Side-chain changes in a nanobody against quinol monooxygenase YgiN

The target is quinol monooxygenase YgiN from Actinomycetes: MSVFVRARFEPLAGRRDDFVALARALTARAADEPGTLTYRWFGPDRGGYLVIEQYADSAAALAHNARCADLLAEVPRTATMVTAELYGPLGHDLLTWASAHPQVTTYPDLALVPSGSAAADPGPDDGAGQQ

The starting nanobody, numbered sequentially along the chain rather than by an antibody scheme, is: EVKLVESGGGLVQPGGSLRLSCAASGFTFSDYTMAWYRQTPGKQRDLVADIFRGGMAFYGDSVKGRFTISRDNTKNTVYLQMNSLKPEDTAVYYCTAIYSDAYTWIEEEESWGQGTQVTVSS

Predicted starting complex, target first:
């Protein structure tokens, strides 16, 4: 199932055009990645830029990061990642990455099938006493 | 150990040219961003140009069109070709080698040369 990313970047002073060039290089690289379904930049808005990314699954997102590591390593020289939001079934590696970055928020898929619902009368809901 | 040795500075008249070189050793040169900074007395260091490990190059606004950064990964050397020099380009020029982690975004590690003086005066 797809993983989605939304991230906002603000270019460092004097590095806006450099950041945009790097974003274009990343987009060109992403176009050749079969597991990268969407990779689009938007802006400027109030001096910042957004990227919207969609990957076939968590492994495809990690594969993008590995294939583009040389370009991604240069992003901090040109911009600050102000916020990022990761959506869907992220897997362990992406959740671990997200927990290390205070500007990152994760949103798992909404659970649409209630477990232990009150439609079954009673006992205390065991609070998903899963492991 | 990381070692960066700049050369090619000197005295030049306005409108003249110089080529700076920075010989690097002690690290895998092709894995690093290389940059030139400059500093005048009493001011902070300014980025002049950098060149990413894949060859993308970027310039400060005051030097665009006049300076060219390049790298030769077979010689572990970065260059700065400086044309149309102005008195405002007078500074100590420093070579730097920069590494950052693509996944953590937490810190860059910077190593610096000792600098080479460029003086532009009539």
């Amino acid at each position: 199932m797809s993983v989605f990313v939304r991230a906002r970047f603000e270019p460092l002073a004097g590095r806006r055009d450099d950041f945009v060039a790097l974003a274009r290089a990343l987009t060109a690289r992403a176009a050749d990645e079969p597991g990268t379904l969407t990779y689009r930049w938007f802006g400027p808005d109030r001096g910042g830029y957004l990227v919207i990314e969609q990957y076939a699954d968590s492994a495809a997102a990690l594969a993008h990061n590995a294939r583009c590591a040389d370009l991604l390593a240069e992003v901090p020289r040109t911009a600050t990642m102000v916020t990022a939001e990761l959506y869907g079934p992220l897997g362990h590696d992406l959740l671990t990455w997200a927990s290390a970055h205070p500007q990152v928020t994760t949103y798992p898929d909404l659970a649409l099938v209630p477990s232990g619902s009150a439609a079954a009368d009673p006992g205390p809901d065991d609070g998903a006493g899963q492991q | 150990e990381v070692k960066l040795v700049e050369s090619g500075g000197g005295l030049v008249q306005p409108g003249g040219s110089l080529r700076l070189s920075c010989a690097a050793s002690g690290f895998t040169f092709s894995d690093y961003t290389m940059a030139w900074y400059r500093q005048t007395p009493g001011k902070q260091r300014d980025l002049v140009a950098d060149i990413f490990r894949g060859g993308m190059a970027f310039y400060g606004d005051s030097v665009k069109g006049r300076f060219t950064i390049s790298r030769d990964n077979t010689k572990n050397t970065v260059y700065l070709q400086m044309n149309s020099l102005k008195p405002e380009d007078t500074a100590v020029y420093y070579c730097t080698a920069i590494y950052s982690d693509a996944y953590t975004w937490i810190e860059e590690e910077e190593s610096w040369g000792q600098g080479t003086q460029v003086t532009v005066s009539s």

None of these binders has been made or assayed, so all structures and binding effects are computed predictions.

Variant p.Trp105Leu, in CDR3, is predicted to enhance affinity and becomes the current lead. The tryptophan lies against target Phe9, Val75, Pro76 and Met81, whereas the smaller leucine touches target Leu72. Elsewhere, binder Phe52 and Glu108 now pack against target Arg77, and binder Glu110 forms a salt bridge with it. The benefit may therefore come from how the binder settles once the bulky indole is gone.

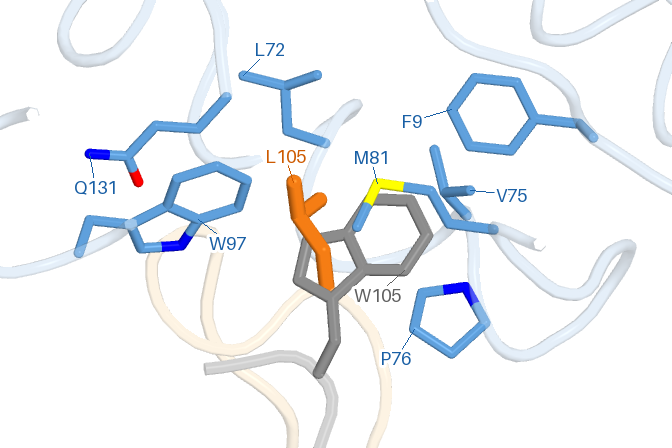
Close-up of p.Trp105Leu, with the old side chain gray, the new one orange and target residues blue, including Phe9, Leu72, Val75, Pro76 and Met81. Throughout, dashed lines are the polar contacts of just the one model drawn; the discussion ignores those that don't recur across predictions.

Comparing p.Thr104Ser with the current lead, predicted binding favors the lead. Both residues at this CDR3 position make a backbone hydrogen bond to target His101, and binder Tyr103 gains one too. However, target Arg77 loses its contact with binder Phe52 and its salt bridge to binder Glu110. Threonine's branched side chain may help hold the loop in shape, so it stays.

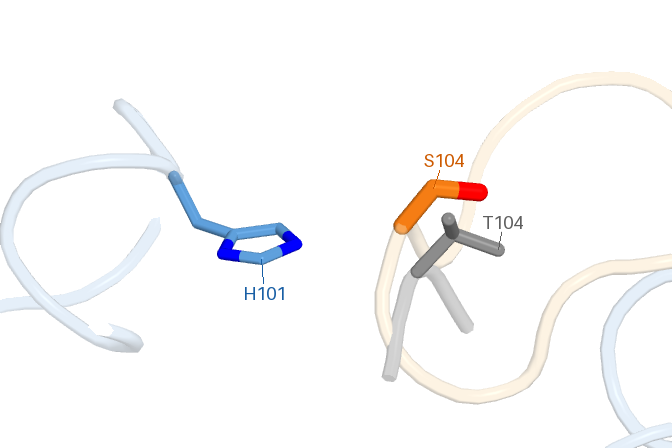
The p.Thr104Ser site beside target His101.

The CDR1 mutation p.Thr33Lys makes the binder's predicted binding far worse. Threonine hydrogen-bonds to target Glu74, while the lysine variant cannot be placed reliably on the target. Lysine might look like a natural partner for a glutamate, but it is much longer than threonine and would bring positive charge near target Arg15 and Arg77. Either could be the problem.

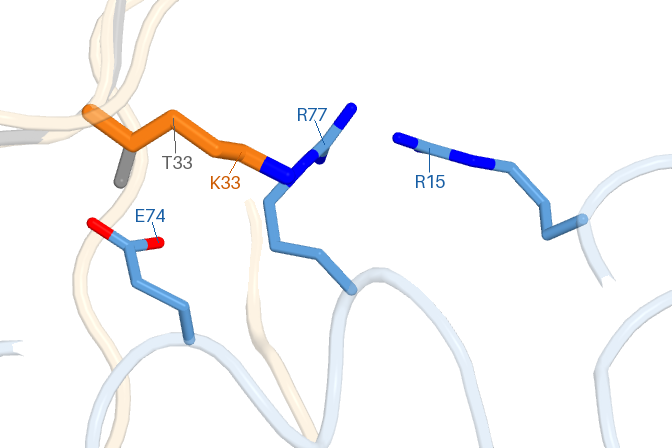
The p.Thr33Lys variant overlaid on the earlier pose, with target Arg15, Glu74 and Arg77.

After p.Ile106His, in CDR3, the binder is expected to bind more loosely. Isoleucine rests against target His101, but the more polar histidine finds no lasting partner. Target Arg77 also loses its contacts with binder Phe52, Glu108 and Glu110. New contacts from binder Asp50 to target Arg77 and from binder Tyr103 to target His101 apparently do not compensate.

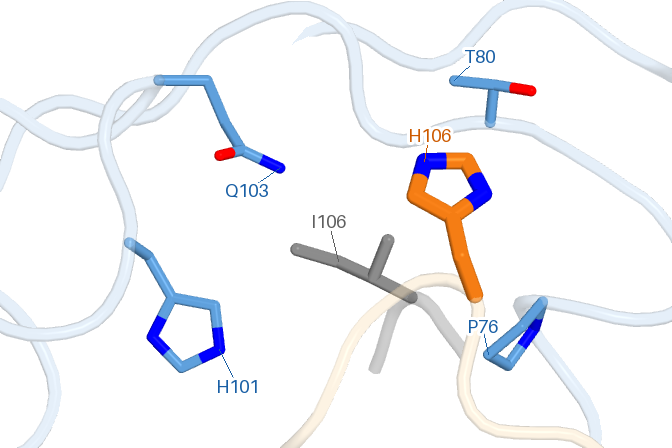
The p.Ile106His site with target Pro76, Thr80, His101 and Gln103.

With p.Phe52Tyr, in CDR2, the modelled complex seems far more loosely bound. Phenylalanine sits among target Leu22, Glu74 and Arg77, and adding just a hydroxyl leaves the binder without a dependable binding mode. A reasonable inference is that the ring tip has little room, or that a polar group buried there finds no suitable partner.

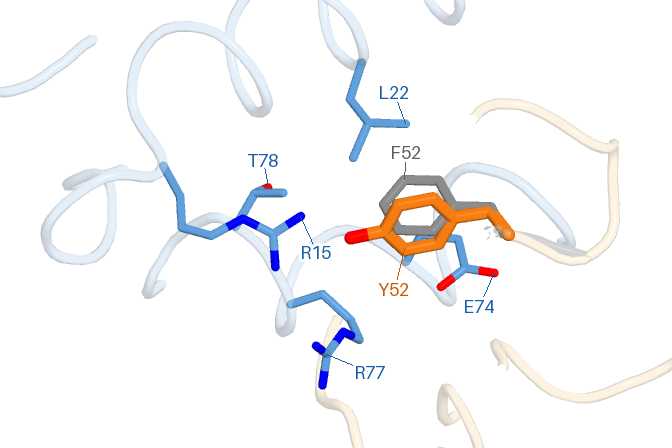
The p.Phe52Tyr variant overlaid on the earlier pose, near target Leu22, Glu74, Arg77 and Thr78.

The interface after p.Glu107Ile is predicted to be more stable, and this CDR3 mutation joins p.Trp105Leu in the current lead. Glutamate has no persistent target contact, while isoleucine packs against target Pro76 and Arg77. The proline ring and the arginine's aliphatic stem plausibly suit a hydrophobic neighbor. Binder Ser100 also gains a hydrogen bond to the backbone of target Ala73, and binder Tyr103 a backbone hydrogen bond to target His101. The gain comes even though binder Glu108 loses its packing, hydrogen bond and salt bridge with target Arg77.

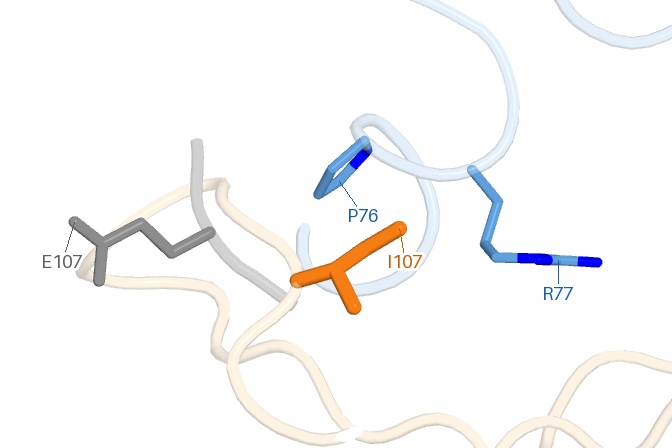
The p.Glu107Ile site beside target Pro76 and Arg77.

Variant p.Phe52Lys is predicted to lower affinity sharply. The ring that contacts target Leu22, Glu74 and Arg77 gives way to a flexible, charged chain, and no trustworthy pose emerges. Together with the tyrosine result, this suggests that the site needs a closely fitting nonpolar group, despite the charged residues around it.

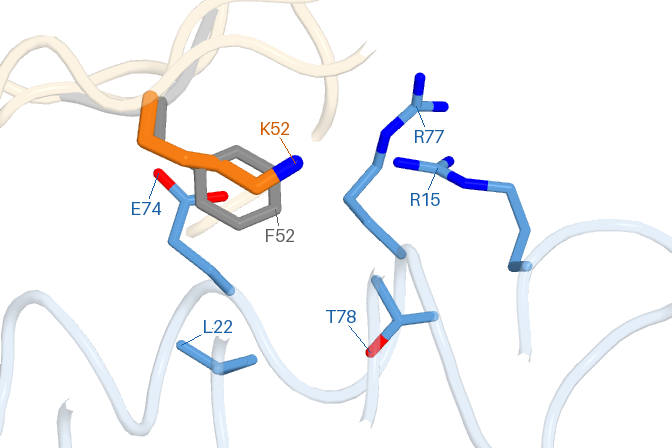
The p.Phe52Lys variant overlaid on the earlier pose, near target Arg15, Leu22, Glu74 and Arg77.

Setting p.Met56Val against the current lead gives the lead a large advantage in predicted binding. This CDR2 methionine lies across target Ala21 and Ala25 on a helix, and with valine the binder's placement becomes uncertain. Alanines protrude very little, so a short, branched side chain probably cannot reach the surface that methionine covers.

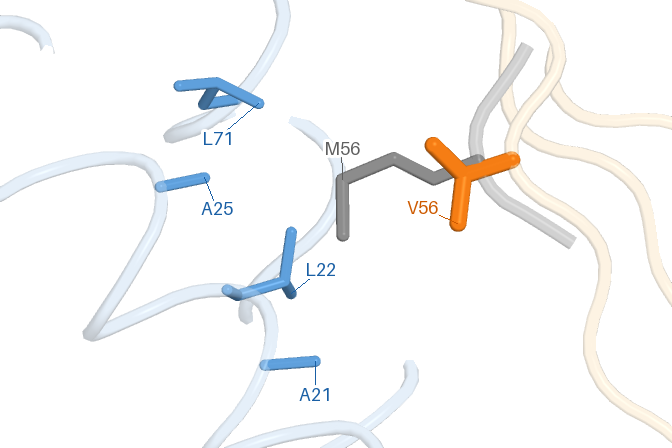
The p.Met56Val site with target Ala21, Leu22, Ala25 and Leu71.

In CDR3, p.Ser100Tyr is computed to make the nanobody bind far worse. Serine hydrogen-bonds to the backbone of target Ala73, whereas the tyrosine variant yields no convincing complex. Tyrosine also has a hydroxyl, but carries it at the far end of a large ring, presumably too far out to make the same bond.

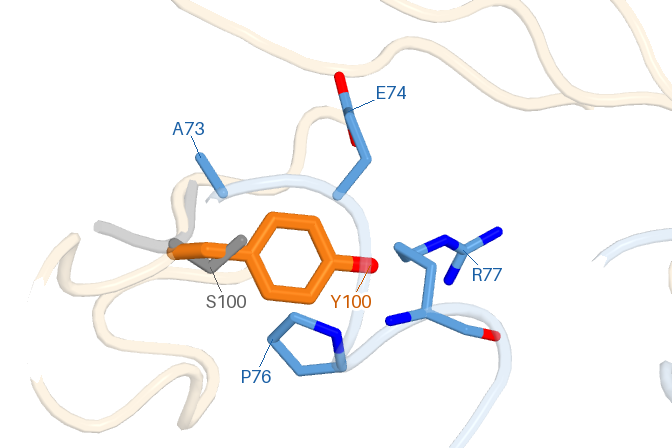
The p.Ser100Tyr variant overlaid on the earlier pose, with target Ala73, Glu74, Pro76 and Arg77.

After p.Ile107Leu, the binder is predicted to hold the target more loosely. Leucine does not maintain isoleucine's contacts with target Pro76 and Arg77, and binder framework residue Leu47 loses touch with target Arg15. Since leucine and isoleucine are isomers, the position of the branch seems to matter here as well as hydrophobicity. Isoleucine stays.

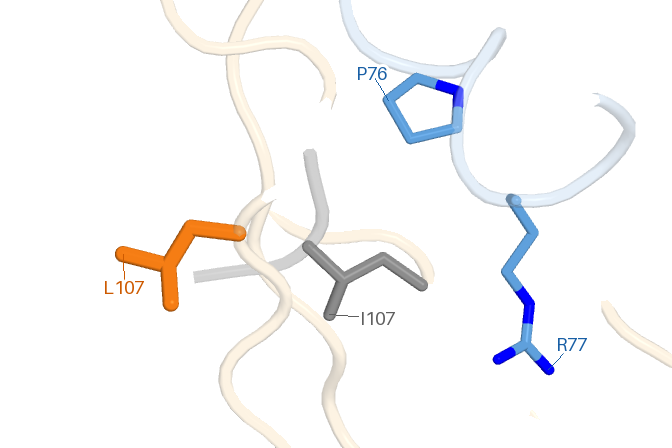
The p.Ile107Leu site beside target Pro76 and Arg77.

With p.Ala102Leu, also in CDR3, the computed complex appears much more weakly bound. Alanine nestles against target Ala69 and Ala73, while leucine contacts target Leu72 instead. Binder Met56 picks up target Leu22, but binder framework residue Tyr37 loses its hydrogen bond to target Arg77. The extra bulk may keep the loop from approaching the helix as closely, with effects across the interface.

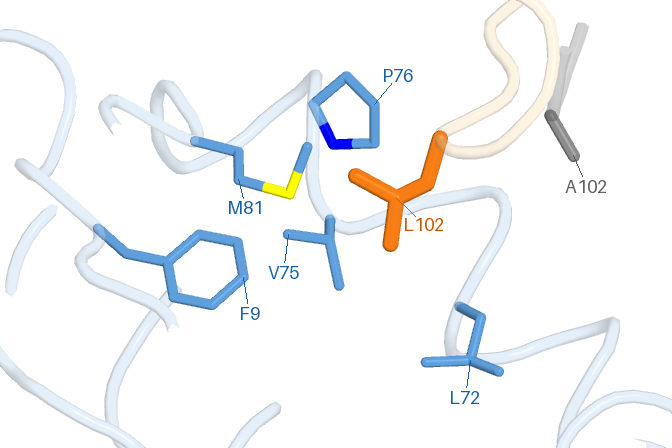
The p.Ala102Leu site, with the old binder overlaid on the new pose, near target Phe9, Leu72, Val75, Pro76 and Met81.

The interface after p.Ile98Thr is modelled as more stable, so the current lead takes on this CDR3 mutation too. Isoleucine only packs against target Arg77, whereas threonine hydrogen-bonds to it. Binder Asp50 adds packing against the same arginine, and binder Met56 against target Leu22. Threonine keeps the branched shape while offering an oxygen, which probably suits the charged arginine better than hydrocarbon alone.

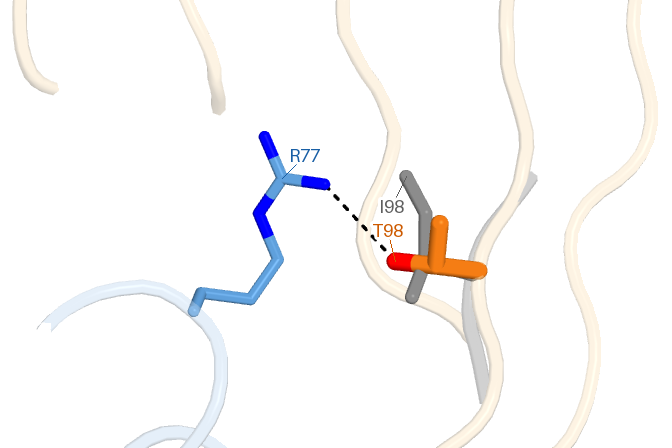
The p.Ile98Thr site beside target Arg77.

Variant p.Ser100Val comes out as strongly affinity-lowering in the prediction. Valine touches target Ala73 and Pro76 but cannot make serine's hydrogen bond to the Ala73 backbone. Also lost are the salt bridge from binder Arg53 to target Glu74, and the packing of binder Phe52 and Ala102 against target Arg77 and Leu72, respectively. Both replacements tried here point toward a need for a small hydrogen-bond donor.

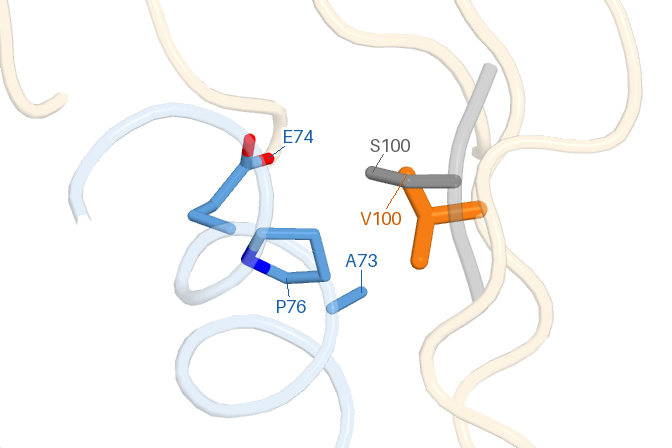
The p.Ser100Val site with target Ala73, Glu74 and Pro76.

For p.Arg53Asn versus the current lead, predicted binding favors the lead by a wide margin. This CDR2 arginine packs against target Asp70 and makes both a salt bridge and a backbone hydrogen bond with target Glu74. Asparagine keeps only the backbone bond, and binder Phe52 loses contact with target Arg77. The acidic patch seems to call for arginine's reach and charge, though this mutation cannot separate the two.

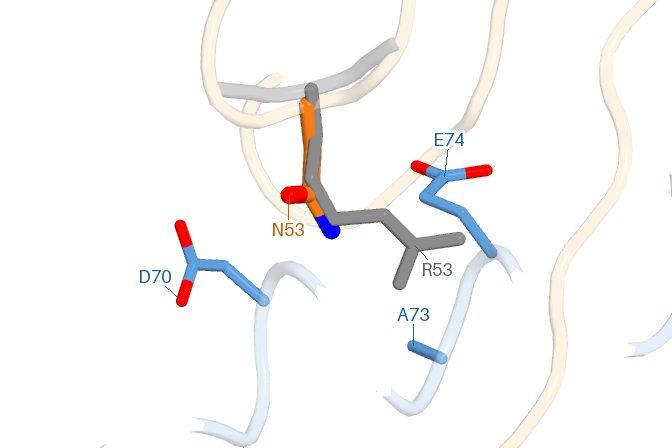
The p.Arg53Asn site with target Asp70, Ala73 and Glu74.

The CDR2 mutation p.Phe58Met is expected to make the nanobody bind worse. Phenylalanine covers target Asp18 and Ala21, while methionine retains only Asp18. Binder Phe52 also loses target Arg77, and binder Met56 loses target Leu22. A flat, rigid ring may cover this helix and support its neighbors better than a flexible chain does.

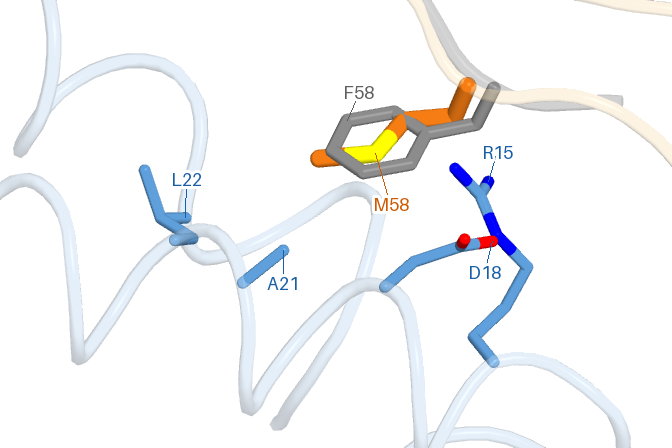
The p.Phe58Met site with target Arg15, Asp18, Ala21 and Leu22.

The best design overall is p.Ile98Thr + p.Trp105Leu + p.Glu107Ile, which has a confidently modelled interface and is predicted to bind far better than the starting nanobody: EVKLVESGGGLVQPGGSLRLSCAASGFTFSDYTMAWYRQTPGKQRDLVADIFRGGMAFYGDSVKGRFTISRDNTKNTVYLQMNSLKPEDTAVYYCTATYSDAYTLIIEEESWGQGTQVTVSS

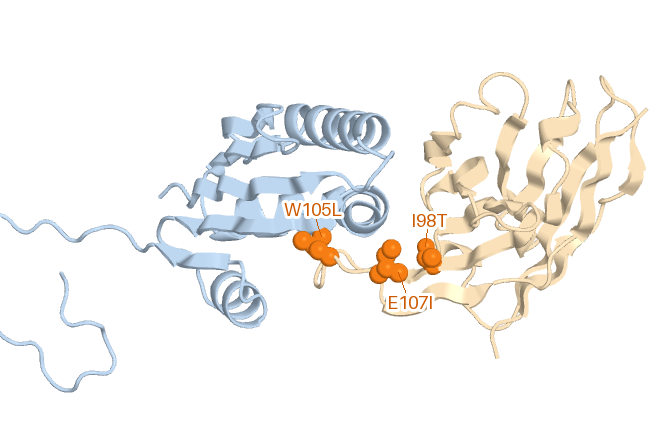
The whole final complex, with the target pale blue, the binder pale orange and the side chains that differ from the start as orange spheres.

For this target, the predictions favor a binder organized around target Glu74 and Arg77. Binder Thr33 hydrogen-bonds to the glutamate and binder Arg53 pairs with its charge. The target's arginine takes hydrogen bonds from binder Tyr37 and Thr98 and a salt bridge from binder Asp50, which also pairs with target Arg15. Binder Phe52 packs against both central residues with an unsubstituted ring.

Around that center, the predictions favor nonpolar side chains of particular shapes. The binder's long Met56 and aromatic Phe58 cover the helix around target Ala21. In CDR3, leucine is preferred to tryptophan at 105, isoleucine to histidine at 106, and isoleucine to glutamate or leucine at 107, beside target Pro76. The loop also does best with a small donor at Ser100, a small side chain at Ala102 and a branched one at Thr104.

The changes the predictions most disfavor in the binder are added bulk at 100 or 102, lysine at 33 or 52, a ring hydroxyl at 52, and shorter side chains at 53 or 56. Even swaps that look conservative can weaken predicted binding here.